Researcher: The target is a phage head-tail adapter protein: MDQIFEILKYDKTTVKNDLGQYVASYIPNGSFKGWLDMLGGNETIDQKAITANSTHVIVSPDINAQVTIADHVTYNGQVYEVTFVDNPVNINHHLEIYLKKVV

The starting binder is an antibody Fv: VH: QVQLVQSGAEVKKPGSSVKVSCKASGYTLRPGETSWVRQAPGQGLEYLGYIIPMIGQSNYNEKFKGRVTITADKSTSTAYMELSSLRSEDTAVYYCAREVPISSTYDYDEVWGQGTMVTVSS VL: DVVMTQSPLSLPVTLGQPASISCRSSQSLLYSDGINALNWFQQRPGQSPRRLIYKASDRLSGVPDRFSGSGSGTDFTLKISRVEAEDVGVYYCMQSIQSQHTFGQGTKLEIK

Where do they meet?

Modeller: The site spans target strands carrying W35, D37, V59 and D86, a loop from N87 to H94, and a partly helical stretch around E43 to I50. Binder residues carry HC or LC, for heavy or light chain, and are numbered sequentially along each; unprefixed residues are the target's. All structures and binding outcomes here are computed, not measured.

Researcher: What comes of HC Y to R at position 27 with D to G at 107?

Modeller: Predicted binding is about the same, so the starting design stays. Neither original residue has a steady contact. HC R27, in CDR-H1, gains a salt bridge to D46, but the pair brings no net benefit.

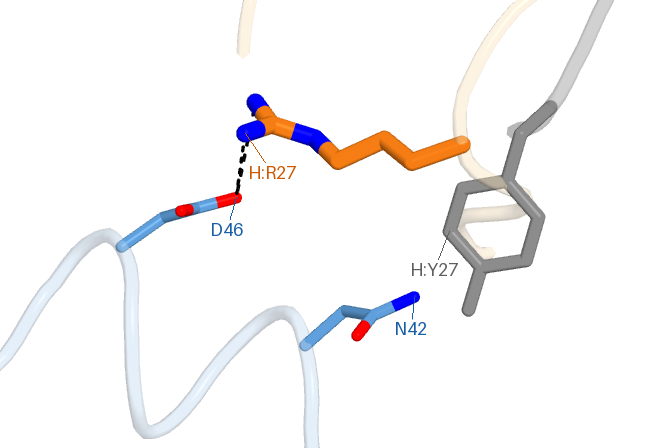
HC Y to R at position 27 near target N42 and D46, with the old side chain gray, the new orange and target residues blue. Throughout, dashed lines are the polar contacts of just the one model drawn; some don't hold up in repeat predictions, and the text doesn't count them.

Researcher: And HC Y to N at position 106 and Y to I at 108, with LC I to H at 97?

Modeller: That scores below the start and is dropped. HC Y108, in CDR-H3, hydrogen-bonds to D86 and lies against P88 and V89, while the other two hardly engage. Losing that ring and hydroxyl may be the cost, but the new complex is too uncertain to tell.

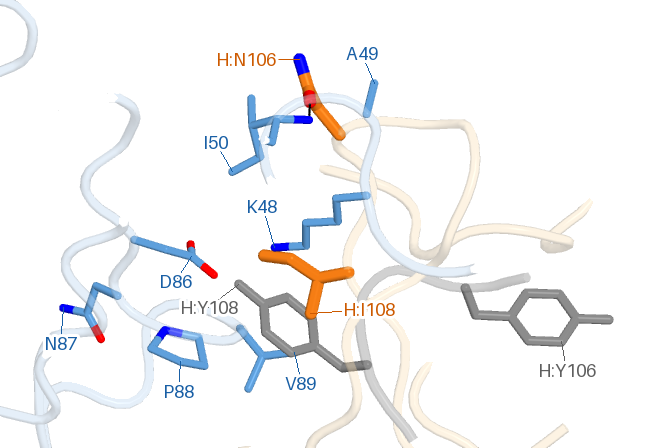
HC Y to I at position 108 and Y to N at 106, with target I50, D86, P88 and V89.

Researcher: What about HC P to I at position 31 and M to L at 54, with LC H to E at 101?

Modeller: Predicted binding is stronger, making this the running best. HC I31 rests against V57 and E96, where proline had no steady contact. HC L54 keeps D37 and V59 but leaves W35, and LC E101 keeps the hydrogen bond to H93 while giving up I91. The pose shifts, and HC R30 trades its salt bridge with E96 for one with D37. Better coverage of the strands may help, though no substitution is isolated.

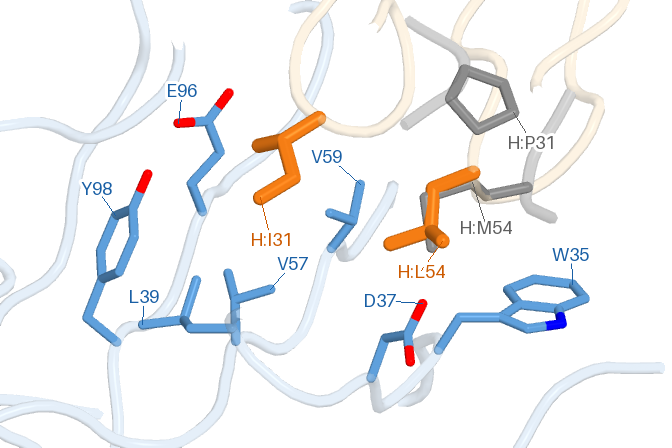
HC M to L at position 54 and P to I at 31, with target W35, D37, V57, V59 and E96.

Researcher: Next, HC R to N at position 30, I to Y at 52 and Y to F at 106, with LC S to T at 99?

Modeller: Computed binding goes down, and no reliable pose emerges. Asparagine cannot reproduce the salt bridges from HC R30 to D37 and E43, and tyrosine may crowd H94, which HC I52 touches. Either could contribute.

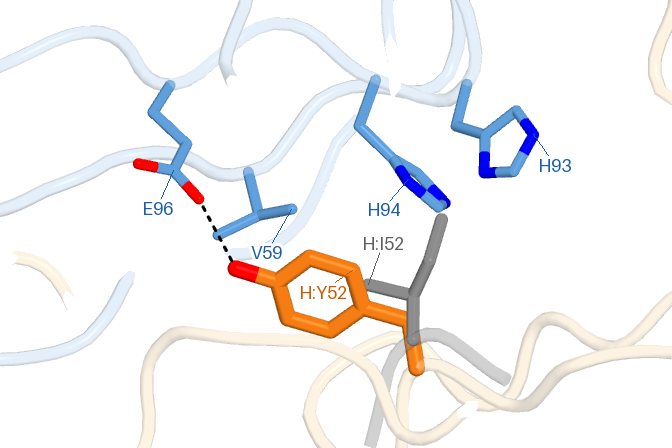
HC I to Y at position 52, with target V59, H93, H94 and E96.

Researcher: How about HC R to F at position 30 and I to V at 102, with LC D to Y at 33?

Modeller: The set is predicted to be harmful. The binder's placement is uncertain, but of the replaced residues only HC R30 has steady contacts, so I suspect the loss of its positive charge beside D37 and E43.

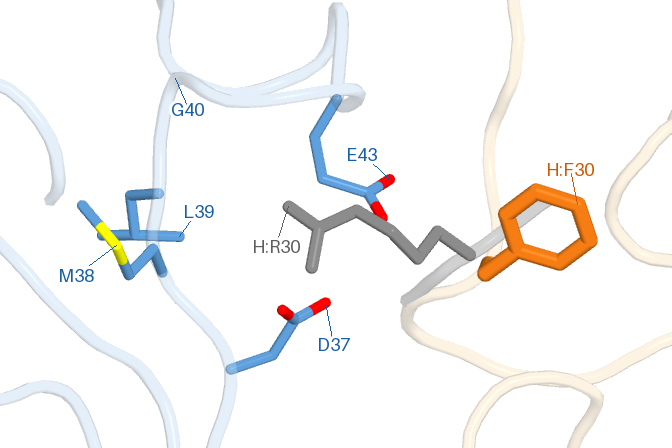
HC R to F at position 30, with target D37, M38 and E43.

Researcher: And HC Y to H at position 50 with LC S to H at 99?

Modeller: This trial scores below the running best. HC H50 still meets H93, and LC H99 presses against it where serine only grazed it. These contacts don't explain the decline.

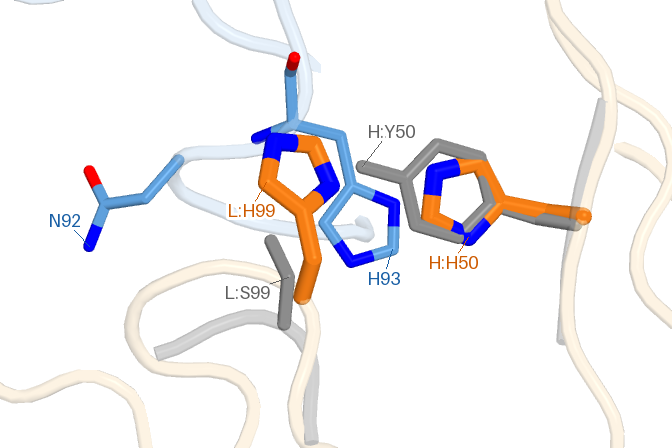
HC Y to H at position 50 and LC S to H at 99, with target N92 and H93.

Researcher: In CDR-H2, what about HC I to V at position 52 with Q to L at 57?

Modeller: Computed binding goes up, and both carry forward. The smaller HC V52 stays against H94, which gains a hydrogen bond from HC E33. HC L57 settles on P61, which glutamine only brushed; leucine plausibly suits that nonpolar ring better. Either substitution could be responsible.

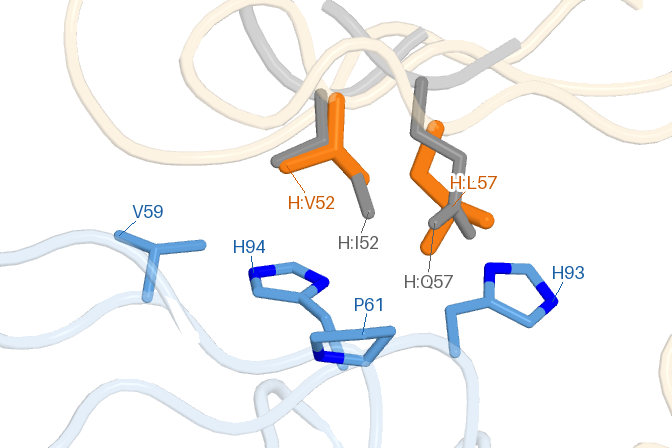
HC I to V at position 52 and Q to L at 57, with target P61 and H94.

Researcher: What does HC E to A at position 99 do alone?

Modeller: It is predicted to be helpful and is kept. The CDR-H3 glutamate only skims P88 and V89, whereas alanine nestles against V89, and nearby HC residues gain contacts with I50 and F84. This nonpolar spot probably prefers a small side chain to a charge that needs water.

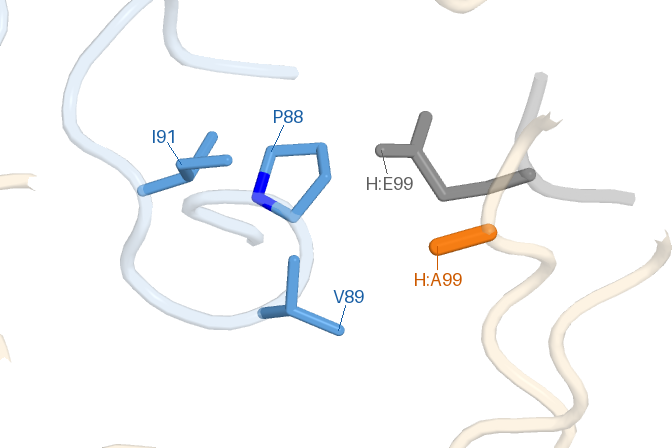
HC E to A at position 99, with target P88, V89 and I91.

Researcher: And HC E to T at position 33, with LC K to Q at 55 and E to L at 101?

Modeller: Predicted binding is far weaker, with no trustworthy pose. In the running best, HC E33 and LC E101 both hydrogen-bond to H93, and LC K55 lies against N90. Removing both carboxylates from around that histidine is a likely cause.

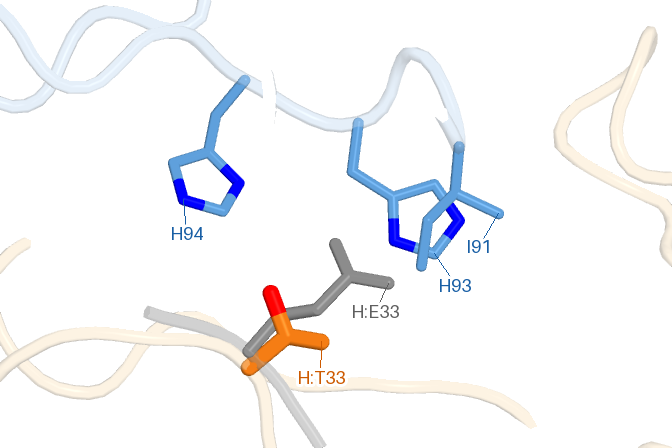
HC E to T at position 33, with target I91, H93 and H94.

Researcher: What about HC T to I at position 28, L to F at 29, P to R at 101 and I to L at 102?

Modeller: That scores above the running best and replaces it. HC I28 exchanges threonine's contact with N42 for T44 and Q47, adding a backbone hydrogen bond to Q47. HC R101 keeps proline's contacts with I50 and D86, reaches F84 and forms a salt bridge with D86, fitting work for a long chain with a charged tip. HC F29 and L102 engage little, so the other two look more important, though neither is tested alone.

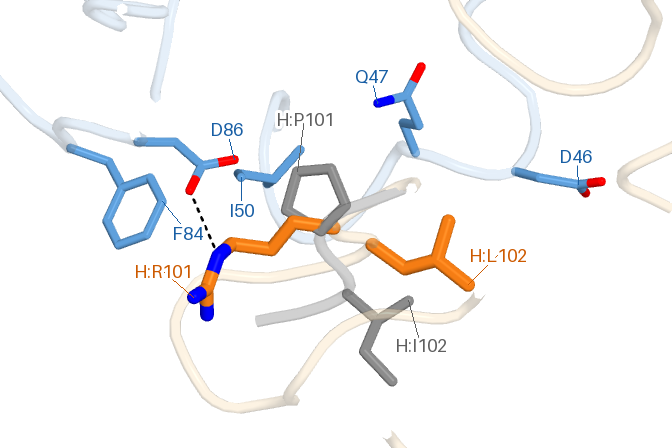
HC P to R at position 101 and I to L at 102, with target I50, F84 and D86.

Researcher: And HC I to D at position 31?

Modeller: Computed binding drops sharply. Isoleucine now covers V59 and Y98, but aspartate finds no steady partner, and HC I28 loses T44 and its bond to Q47. A carboxylate probably suits this hydrophobic patch poorly, unsettling the neighbouring contacts too.

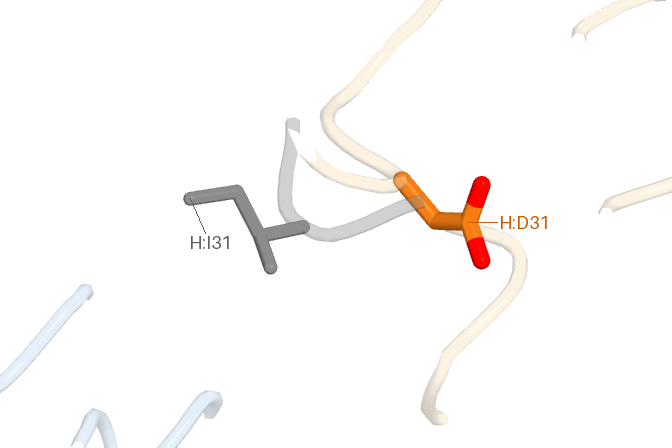
HC I to D at position 31, with the old binder laid onto the new pose and no target residue close enough to draw.

Researcher: What about LC S to K at position 99?

Modeller: It is predicted to be harmless, but gains nothing and isn't kept. Serine in this CDR-L3 position grazes H93, and lysine only grazes N92 and H93, finding no salt bridge.

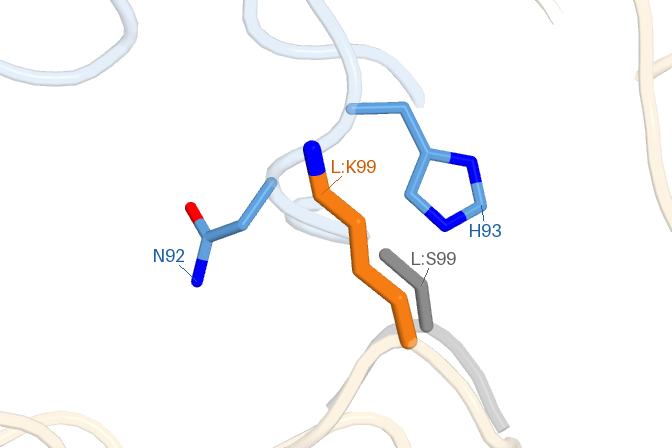
LC S to K at position 99, with target N92 and H93.

Researcher: And HC Y to K at position 27?

Modeller: Predicted binding is weaker. Tyrosine lightly touches E43 and Q47; lysine lies against N42 instead, while HC V2 loses D46 and HC I28 loses T44 and its bond to Q47. Since arginine was tolerated in an earlier background, those losses seem a likelier cause than charge itself.

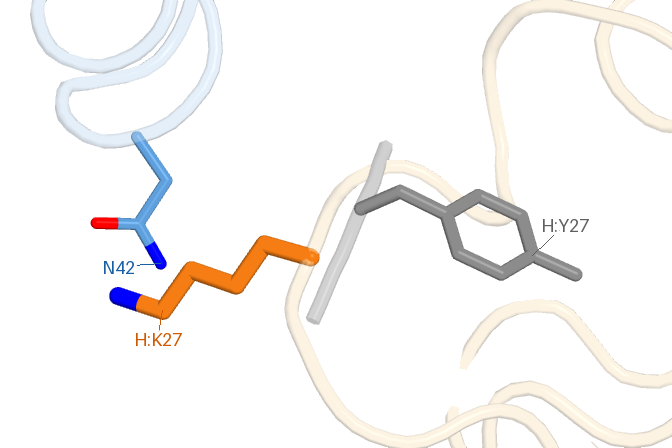
HC Y to K at position 27 near target N42, with the old binder laid onto the new pose.

Researcher: How about HC I to T at position 28, I to P at 31 and R to P at 101, with LC E to L at 101?

Modeller: This scores far below the running best. The HC reversions give up the close fit against T44, Q47, V59 and Y98, along with the D86 salt bridge, and LC L101 cannot hydrogen-bond to H93. Their shares of the loss can't be separated.

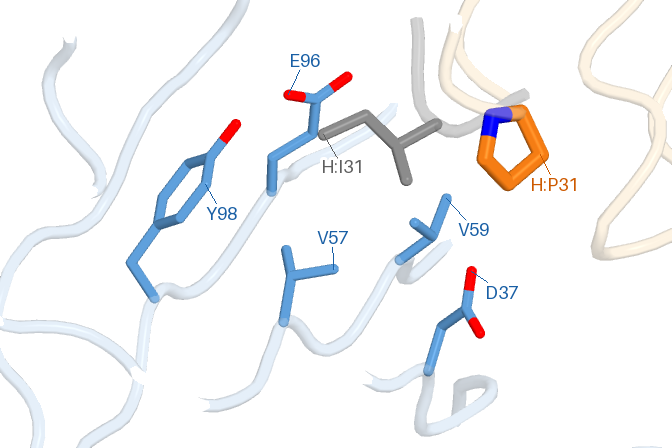
HC I to P at position 31, with target D37, V59 and Y98.

Researcher: And LC E to D at position 101 alone?

Modeller: Computed binding goes down. Aspartate still hydrogen-bonds to H93, so the contacts offer no clear reason. Perhaps its shorter reach gives poorer geometry.

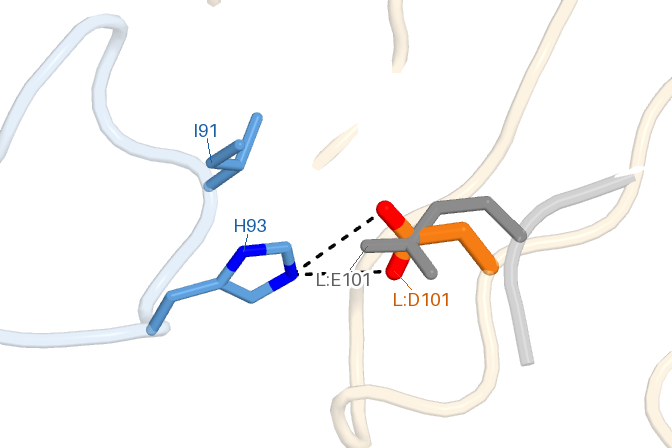
LC E to D at position 101, with target I91 and H93.

Researcher: What about HC R to S at position 30, L to H at 54, R to S at 98 and L to Y at 102?

Modeller: Together they are predicted to be very harmful. HC S30 loses the salt bridges to D37 and E43 and the bond to M38's backbone. HC H54 retains W35, D37 and V59, and the other two positions have only marginal contacts. That points again to HC R30, without isolating it.

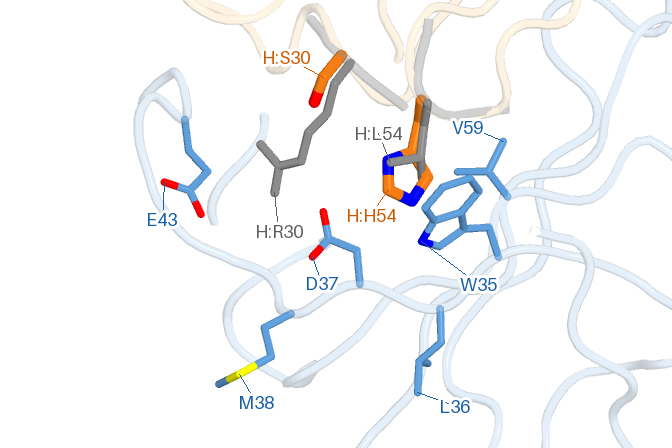
HC L to H at position 54 and R to S at 30, with target W35, D37, M38, E43 and V59.

Researcher: And HC I to Y at position 55?

Modeller: Predicted binding is essentially unchanged, so isoleucine stays. Tyrosine keeps W35, V59 and P61, adding G34 and a hydrogen bond to D2. However, HC I31 loses V59 and Y98, which may cancel the gain.

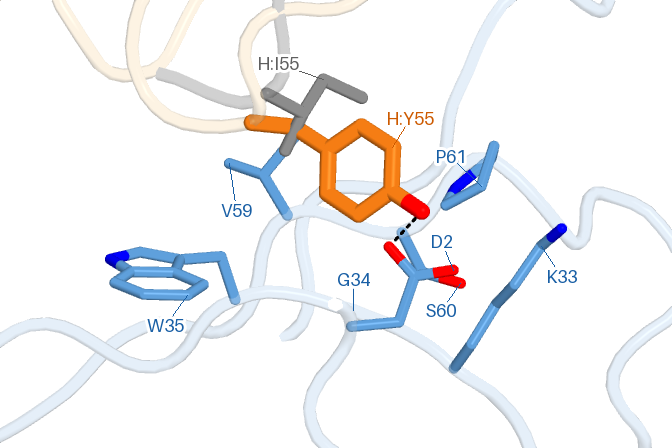
HC I to Y at position 55, with target D2, G34, W35, V59 and P61.

Researcher: Which design is best overall?

Modeller: The one from the tenth trial: VH: QVQLVQSGAEVKKPGSSVKVSCKASGYIFRIGETSWVRQAPGQGLEYLGYIVPLIGLSNYNEKFKGRVTITADKSTSTAYMELSSLRSEDTAVYYCARAVRLSSTYDYDEVWGQGTMVTVSS VL: DVVMTQSPLSLPVTLGQPASISCRSSQSLLYSDGINALNWFQQRPGQSPRRLIYKASDRLSGVPDRFSGSGSGTDFTLKISRVEAEDVGVYYCMQSIQSQETFGQGTKLEIK

It carries HC I28, F29, I31, V52, L54, L57, A99, R101 and L102, plus LC E101. Its predicted binding is far stronger than the start's, and its interface is confidently modelled.

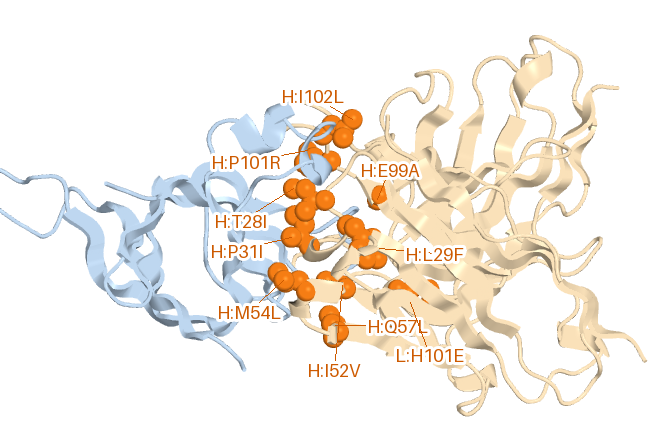
The final complex, with the target pale blue, the binder pale orange and side chains that differ from the start as orange spheres.

Researcher: So what does this target want?

Modeller: The predictions favor nonpolar side chains on its nonpolar patches: HC I31 on V59 and Y98, and a small HC A99 on V89, both supported by single substitutions. HC L54 and I55 cover W35 and V59. Grouped trials suggest arginines at HC 30 and 101 for the acidic D37, E43 and D86, isoleucine at HC 28 beside Q47, and tyrosine at HC 108 along D86 to V89. Around H93, they favor glutamates at HC 33 and LC 101. Avoid acids at HC 31 and 99, shortening LC E101, and substitutions that gain one contact while dislodging their neighbours.